# Side-chain swaps in an antibody against PilF

The target was the Tfp pilus assembly protein PilF: MPKPGTEGSSVHRKLPKVKRVQTDDERVDEDLKVAKFYMRDDNLPGAYLRAQDAVKTQPDYSAAHYALAEIAQKMKKKDEAIAEFQTYLKLDPDGERAKEAHKALDQLK

The starting binder was an antibody Fv: VH: EVQLVESGGGLVKPGGSLKLSCAASGFTISDYFMSWVRQTPEKRLEWVAMISNDGDSTYYPDSVKGRFTISRDNAKNTLYLQMSSLRSEDTAMYYCARIGLPLNFDYWGQGTLVTVSA VL: DIQMTQSPASQSASLGESVTITCLASQTINNFLAWYQQKPGKSPQLLIYAADNLEDGVPSRFSGSGSGTKFSFKISSLQAEDFVSYYCQQSASSPLTFGGGTKLEIK

This is the structural model for those sequences.
């Protein structure tokens, strides 16, 4: 299956009429975009379910753990938020959100 | 086969209390957010409660907040709804429902009827 | 809260015809809309999720479309078992809310 946005689909070439299977990268990207939409509307259950799916789909992807940590923190799930921020820092100690993760951990005691 | 079977409905006076149960089989409820949805005599559908898969988070609309408590016993594969301070407008068929992605109700039980009348 | 305005409240049609049911959301819900069928004496059943995705086992004569605030549900080539009630439901914002329903009756 070609990746999304890739040129040169199945050539001369009809795209399949049936729904194709998402790759793990595509699924996680969708999960995190949808979680952000849900967070904007303060729909914490929706955001949490999508961030959980992202982490389960790609447990080594640091951005998924950060997203789940932020959502868990807003939901007052203190232990989960701590664990997920710590996992983010383990995976990406110099990541774009590392300073924010450290600050969040300090605030969570 | 996925099944959700509600019980505990009945006739109750205003101000009264009632506890509903939902026995799940064919899947493990600890993997899912679960919900209660009710249908009024006028056939309107209203979401009334949702609980996270681990039970730590609960959500309610303003119409029942403070009066209804959703809970779960994952070891027994069972969902509950404790209703208190019941009002005539709470009269409805109460359905247990499983939450899917994206926050839709992908399996429903048969319902249990709650009638609140003087 | 997001209000879901479903129309029509009732609709008559004949076997083999097509019908369209509409839901309007009071604010954008992206594609976070589901459609349910409810047969008399039974609980609702999910037909369509995310506006246009058929749940497994749902006949292809059912379809959904729309995004943002306006959504349509269409049944092509009506069968006898289709003359029941239908509901939309938004999942973009808490509280989760349903349309008022459409009862489809055979002419």
């Amino acid at each position: 299956m070609p990746k999304p946005g890739t040129e040169g689909s199945s050539v001369h070439r009809k795209l399949p009429k049936v729904k194709r299977v998402q790759t793990d990268d595509e699924r996680v990207d969708e999960d995190l975009k949808v979680a952000k939409f849900y967070m904007r509307d303060d729909n914490l259950p929706g955001a949490y379910l999508r961030a959980q799916d992202a982490v389960k789909t790609q447990p080594d992807y640091s951005a998924a753990h950060y997203a789940l940590a932020e959502i868990a923190q807003k939901m007052k799930k203190k232990d989960e938020a701590i664990a997920e921020f710590q996992t983010y820092l383990k995976l990406d100690p110099d990541g774009e959100r590392a300073k924010e993760a450290h600050k969040a951990l300090d605030q969570l005691k | 086969e996925v099944q959700l079977v509600e019980s505990g409905g009945g006739l109750v006076k205003p101000g009264g209390s009632l506890k509903l149960s939902c026995a799940a089989s064919g899947f493990t409820i600890s993997d899912y957010f679960m919900s209660w949805v009710r249908q009024t005599p006028e056939k309107r559908l209203e979401w009334v409660a949702m609980i996270s898969n681990d039970g730590d988070s609960t959500y309610y609309p303003d119409s029942v907040k403070g009066r209804f408590t959703i809970s779960r016993d994952n070891a027994k594969n069972t969902l509950y709804l404790q209703m208190s301070s019941l009002r005539s407008e709470d009269t409805a068929m109460y359905y247990c429902a499983r939450i899917g992605l994206p926050l839709n109700f992908d399996y429903w039980g048969q319902g249990t009827l709650v009638t609140v009348s003087a | 809260d997001i209000q879901m305005t479903q129309s029509p409240a009732s609709q008559s049609a004949s076997l083999g015809e097509s019908v369209t049911i509409t839901c309007l959301a009071s604010q954008t819900i992206n594609n976070f809309l589901a459609w349910y069928q409810q047969k008399p004496g039974k609980s609702p059943q999910l037909l369509i999720y995310a506006a246009d995705n058929l749940e497994d086992g749902v006949p292809s004569r059912f379809s959904g479309s729309g995004s943002g605030t306006k959504f349509s549900f269409k049944i092509s080539s009506l069968q006898a078992e289709d003359f029941v009630s239908y509901y939309c439901q938004q999942s973009a914002s808490s509280p989760l809310t349903f349309g008022g329903g459409t009862k489809l009756e055979i002419k």

Residues are numbered sequentially along each chain. All structures and binding outcomes here were computed, and none was measured.

## The site

The antibody sat on a largely helical surface. Heavy-chain Phe33, Met50, Tyr59, Leu101 and Leu103 together covered the target's Pro45, Gly46, Tyr48 and Leu49, while light-chain Phe32 lay against its Val34, Phe37 and Tyr38.

Polar contacts surrounded these patches. Heavy-chain Asp54 formed a salt bridge with target Lys77, though it also lay near the like charge of target Glu80. Light-chain Asn53 hydrogen-bonded to target Lys19, and light-chain Ser91 and Ala92 made backbone hydrogen bonds with target Asn43.

## Step 1: heavy-chain S57N

Ser57, in CDR-H2, only grazed the target's Met75 and Lys77. With asparagine there, predicted affinity was higher, and this became the best design so far.

Asn57 rested against Met75 and hydrogen-bonded to both its backbone and Lys77. The amide, which can donate and accept hydrogen bonds, probably reached partners too distant for serine.

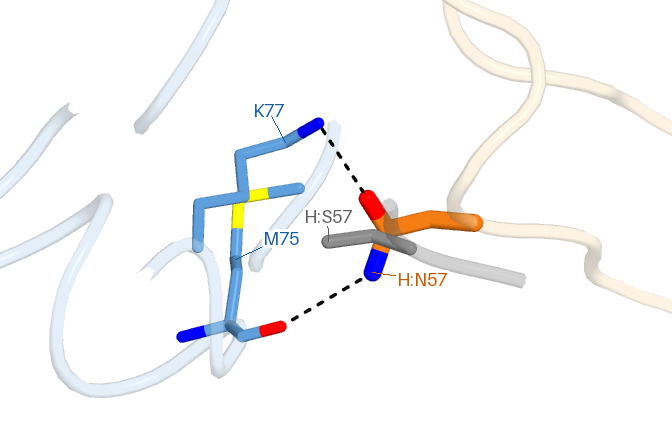
Heavy-chain S57N beside target Met75 and Lys77, with the old side chain gray, the new one orange and target residues blue. Only one of the repeated predictions is pictured each time, with dashes for its possible hydrogen bonds; the text counts only contacts that most of the models share.

## Step 2: heavy-chain N53Q

Asn53, also in CDR-H2, had faint contact with target Tyr48 and Gln52. Glutamine made the antibody much more likely to bind, by the model, and was kept.

Gln53 hydrogen-bonded to target Gln52. One extra methylene apparently brought the same amide group within bonding range.

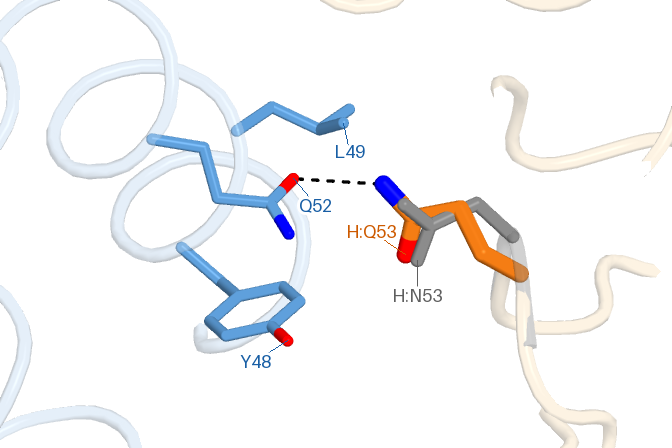
Heavy-chain N53Q with target Tyr48, Leu49 and Gln52.

## Step 3: heavy-chain L103F

Leu103, in CDR-H3, lay against target Pro45 and Gly46. The swap to phenylalanine was computed to be unfavorable, so leucine stayed.

Phe103 held those contacts and also reached target Leu49, so the contacts alone did not explain the loss. A rigid ring may have fitted this surface less comfortably.

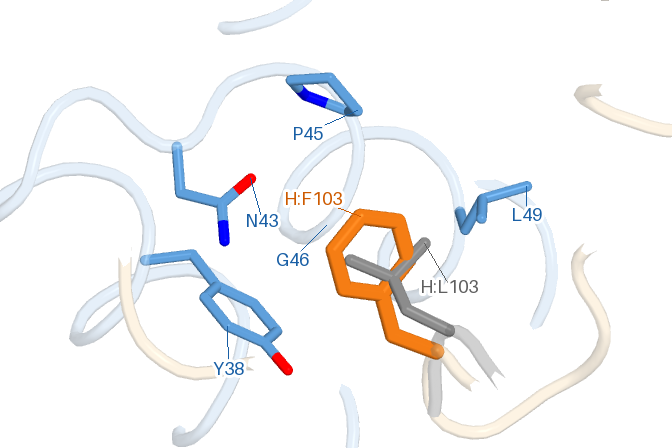
Heavy-chain L103F with target Tyr38, Asn43, Pro45, Gly46 and Leu49.

## Step 4: light-chain A92K

Ala92, in CDR-L3, touched target Phe37 and made a backbone hydrogen bond with target Asn43. Lysine left predicted affinity about the same and was not adopted.

Lys92 preserved the backbone bond but traded Phe37 for packing and a salt bridge with target Asp41. Light-chain Ser93 also bonded to Asp41, and heavy-chain Leu103 met target Tyr38. The gains may have been offset by the lost nonpolar contact.

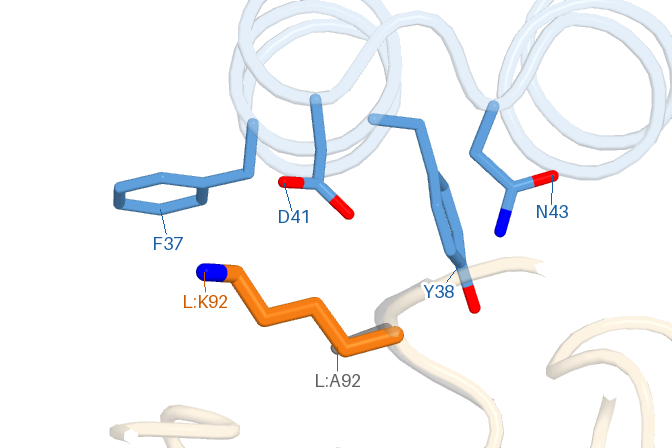
Light-chain A92K with target Phe37, Tyr38, Asp41 and Asn43.

## Step 5: heavy-chain N57R

Asn57 linked CDR-H2 to target Met75 and Lys77. Predicted affinity fell with arginine, and the swap was dropped.

Arg57 lay along target Met75 and Lys76 and bonded to both backbones, while heavy-chain Asp56 gained packing and a salt bridge with Lys77. Position 57's own hydrogen bond to Lys77 disappeared, however, and the additions seemingly could not replace it.

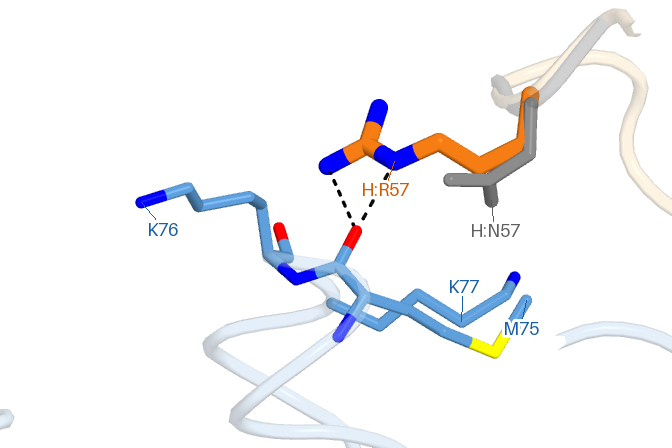
Heavy-chain N57R with target Met75, Lys76 and Lys77.

## Step 6: heavy-chain N57E

Glutamate was next to replace Asn57 and its bonds to target Met75 and Lys77. This variant was less likely to bind, by the model, than the best design so far, and was set aside.

Glu57 still touched Met75 but made neither hydrogen bond. A carboxylate cannot donate to a backbone carbonyl, and the new salt bridge to Lys77 came from heavy-chain Asp56 instead. A nearby opposite charge was evidently not enough.

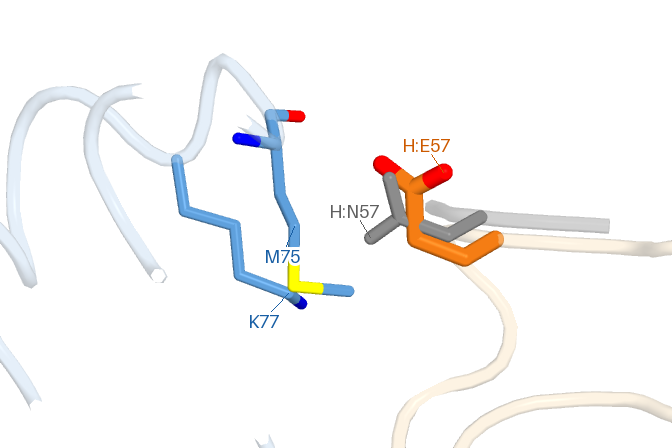
Heavy-chain N57E with target Met75 and Lys77.

## Step 7: heavy-chain P102D

Pro102, in CDR-H3, brushed target Tyr38 and Arg50. Aspartate was computed to be favorable and joined the best design so far.

Asp102 formed a salt bridge with Arg50, and neighboring heavy-chain Leu101 also settled against that arginine. Closer engagement of Arg50 probably helped, though removing proline may also have relaxed the loop.

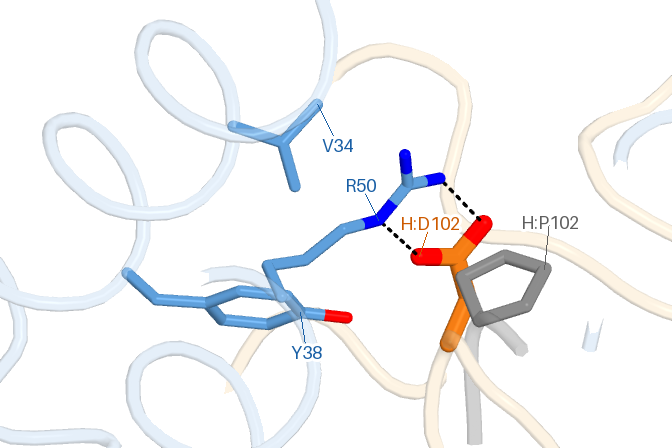
Heavy-chain P102D with target Val34, Tyr38 and Arg50.

## Step 8: heavy-chain Y59N

Tyr59, in CDR-H2, rested on target Pro45. Asparagine gave a lower predicted affinity, and tyrosine was retained.

Asn59 scarcely reached Pro45, and light-chain Ser91 lost its backbone hydrogen bond with target Asn43. Aromatic rings stack well against proline, and a small amide probably left that surface poorly covered.

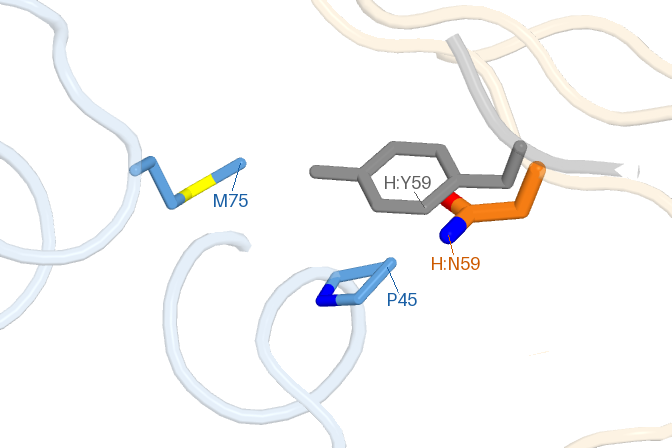
Heavy-chain Y59N with target Pro45 and Met75.

## Step 9: heavy-chain N57F

Here Asn57, the partner of target Met75 and Lys77, was swapped for phenylalanine. The change was computed to be unfavorable and was discarded.

Phe57 leaned on both residues without hydrogen-bonding, and heavy-chain Asp56 again paired with Lys77. Arginine, glutamate and phenylalanine were all larger than asparagine and all lost its bond to Lys77, suggesting that this spot suited a compact amide.

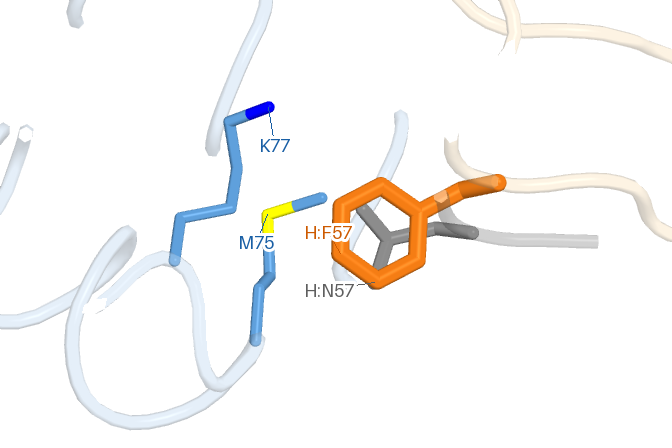
Heavy-chain N57F with target Met75 and Lys77.

## Step 10: heavy-chain S52D

Ser52, in CDR-H2, made only glancing contact with target Lys77. With aspartate the antibody was about as likely to bind, by the model, so serine remained.

Asp52 formed a salt bridge with Lys77, but heavy-chain Asn57 lost its bond to that lysine and its packing against target Met75. Light-chain Ala92 also left target Phe37. The new bridge seemed merely to displace existing contacts.

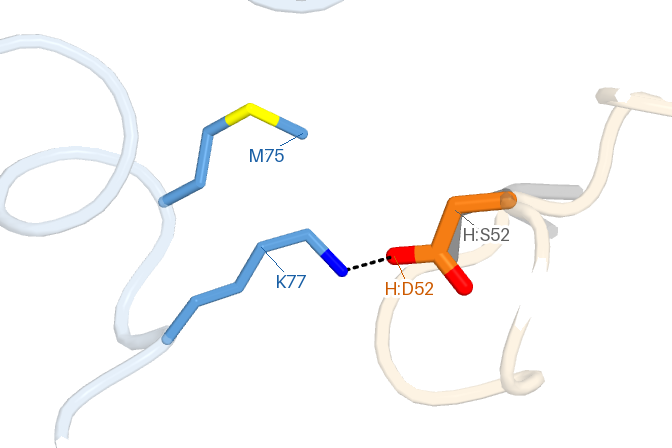
Heavy-chain S52D with target Met75 and Lys77.

## Step 11: heavy-chain S52E

The same Ser52, at the fringe of target Lys77, was changed to glutamate. Predicted affinity was far lower, and the swap was rejected.

The variant could not be placed reliably on the target, leaving no contacts to interpret. Since aspartate was tolerated, the likelier problem was glutamate's extra length in a confined space.

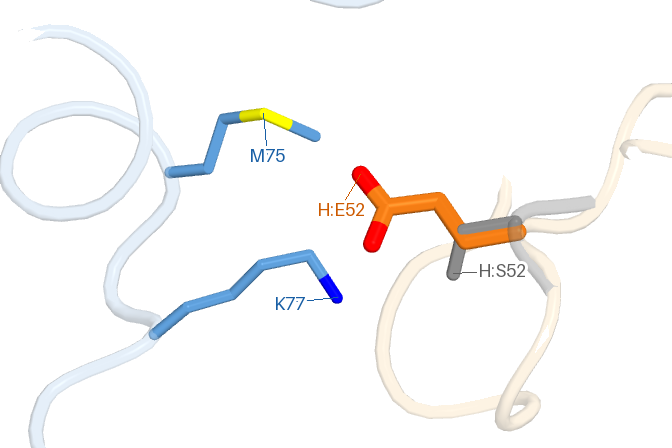
Heavy-chain S52E laid onto the earlier design's pose, with target Met75 and Lys77.

## Step 12: heavy-chain D102W

Asp102 held the salt bridge to target Arg50. Tryptophan was computed to be roughly neutral, and aspartate stayed.

Trp102 lay against target Glu30 and Arg50. Heavy-chain Leu101 gained a backbone hydrogen bond with Arg50 and Leu103 touched target Tyr38, while light-chain Ser91 lost its bond with target Asn43. Either a carboxylate or a broad ring could apparently engage the arginine, so negative charge was not essential.

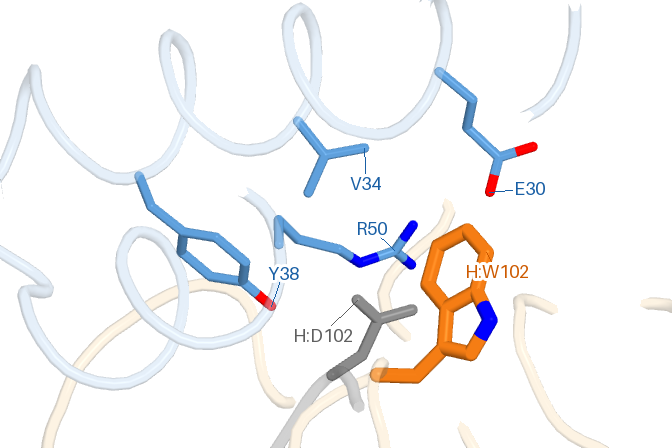
Heavy-chain D102W with target Glu30, Val34, Tyr38 and Arg50.

## Step 13: light-chain D56Y

Asp56, in CDR-L2, had no lasting contact with the target. Predicted affinity was essentially unchanged with tyrosine, which was not carried forward.

Tyr56 found no steady partner either, so the position probably lay outside the working interface.

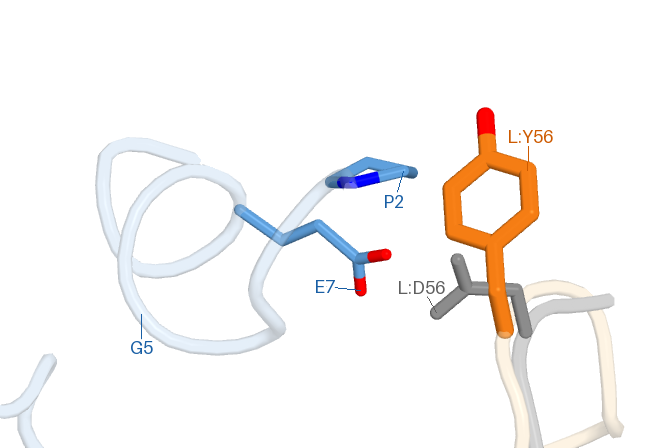
Light-chain D56Y with target Pro2, Gly5 and Glu7.

## Step 14: light-chain Y49V

Tyr49, a framework residue, likewise made no consistent target contact. The valine variant was far less likely to bind, by the model, and was abandoned.

No dependable bound arrangement emerged, and direct contacts offered no explanation. This tyrosine often supports CDR-H3 in antibodies, so shrinking it may have unsettled the binding loops.

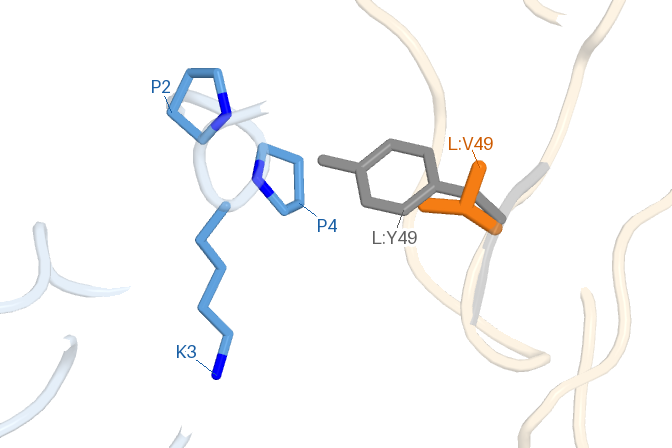
Light-chain Y49V laid onto the earlier design's pose, with target Pro2, Lys3 and Pro4.

## Step 15: light-chain A92K

Ala92 still touched target Phe37 and bonded through the backbone with target Asn43. Lysine was tried again, now alongside heavy-chain Asp102. This time predicted affinity rose, and the swap was kept.

Lys92 again lay against target Asp41, formed a salt bridge with it and preserved the Asn43 bond. Heavy-chain Asp102 also gained contact with target Tyr38. Only P102D distinguished this background from that of step 4, suggesting that lysine's value depended on the nearby CDR-H3.

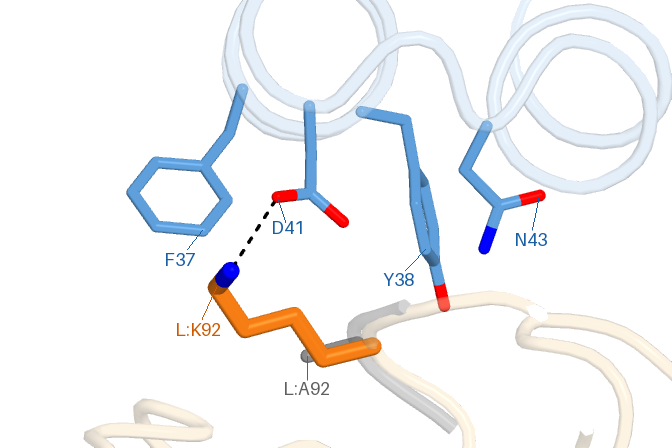
Light-chain A92K with target Phe37, Tyr38, Asp41 and Asn43.

## The final design

The best design overall combined heavy-chain N53Q, S57N and P102D with light-chain A92K: VH: EVQLVESGGGLVKPGGSLKLSCAASGFTISDYFMSWVRQTPEKRLEWVAMISQDGDNTYYPDSVKGRFTISRDNAKNTLYLQMSSLRSEDTAMYYCARIGLDLNFDYWGQGTLVTVSA VL: DIQMTQSPASQSASLGESVTITCLASQTINNFLAWYQQKPGKSPQLLIYAADNLEDGVPSRFSGSGSGTKFSFKISSLQAEDFVSYYCQQSKSSPLTFGGGTKLEIK

Its predicted affinity was far higher than that of the starting antibody, and its interface was modelled with confidence.

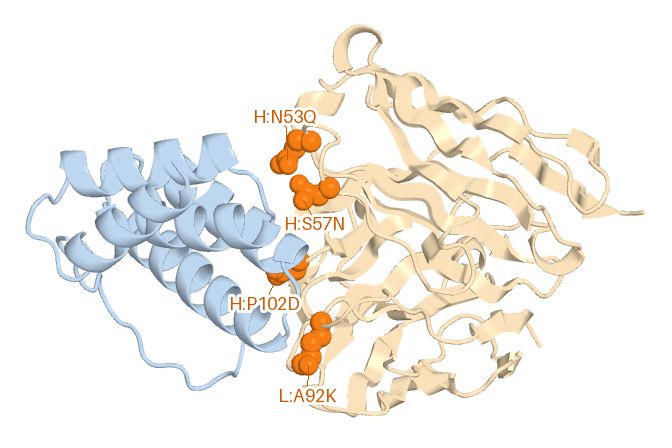
The final complex, with the target pale blue, the binder pale orange and side chains that differ from the start as orange spheres.

## What PilF wants from a binder

The predictions favored nonpolar cover for the target's Pro45 to Leu49 patch, including an aromatic ring at heavy-chain 59 and leucine over phenylalanine at heavy-chain 103. Heavy-chain Phe33, Met50 and Leu101 and light-chain Phe32 also carried the interface, but were never varied.

Around that core, the predictions favored polar side chains of matched length: glutamine at heavy-chain 53 for target Gln52, and asparagine at heavy-chain 57 for target Met75 and Lys77. Target Arg50 was served about equally by aspartate or tryptophan at heavy-chain 102. Lysine at light-chain 92 suited target Asp41, with a computed gain only once heavy-chain Asp102 was present.

The predictions argued against larger residues at heavy-chain 57, glutamate at heavy-chain 52, and shrinking heavy-chain Tyr59 or light-chain Tyr49. They favored new contacts that left the existing hydrogen bonds in place.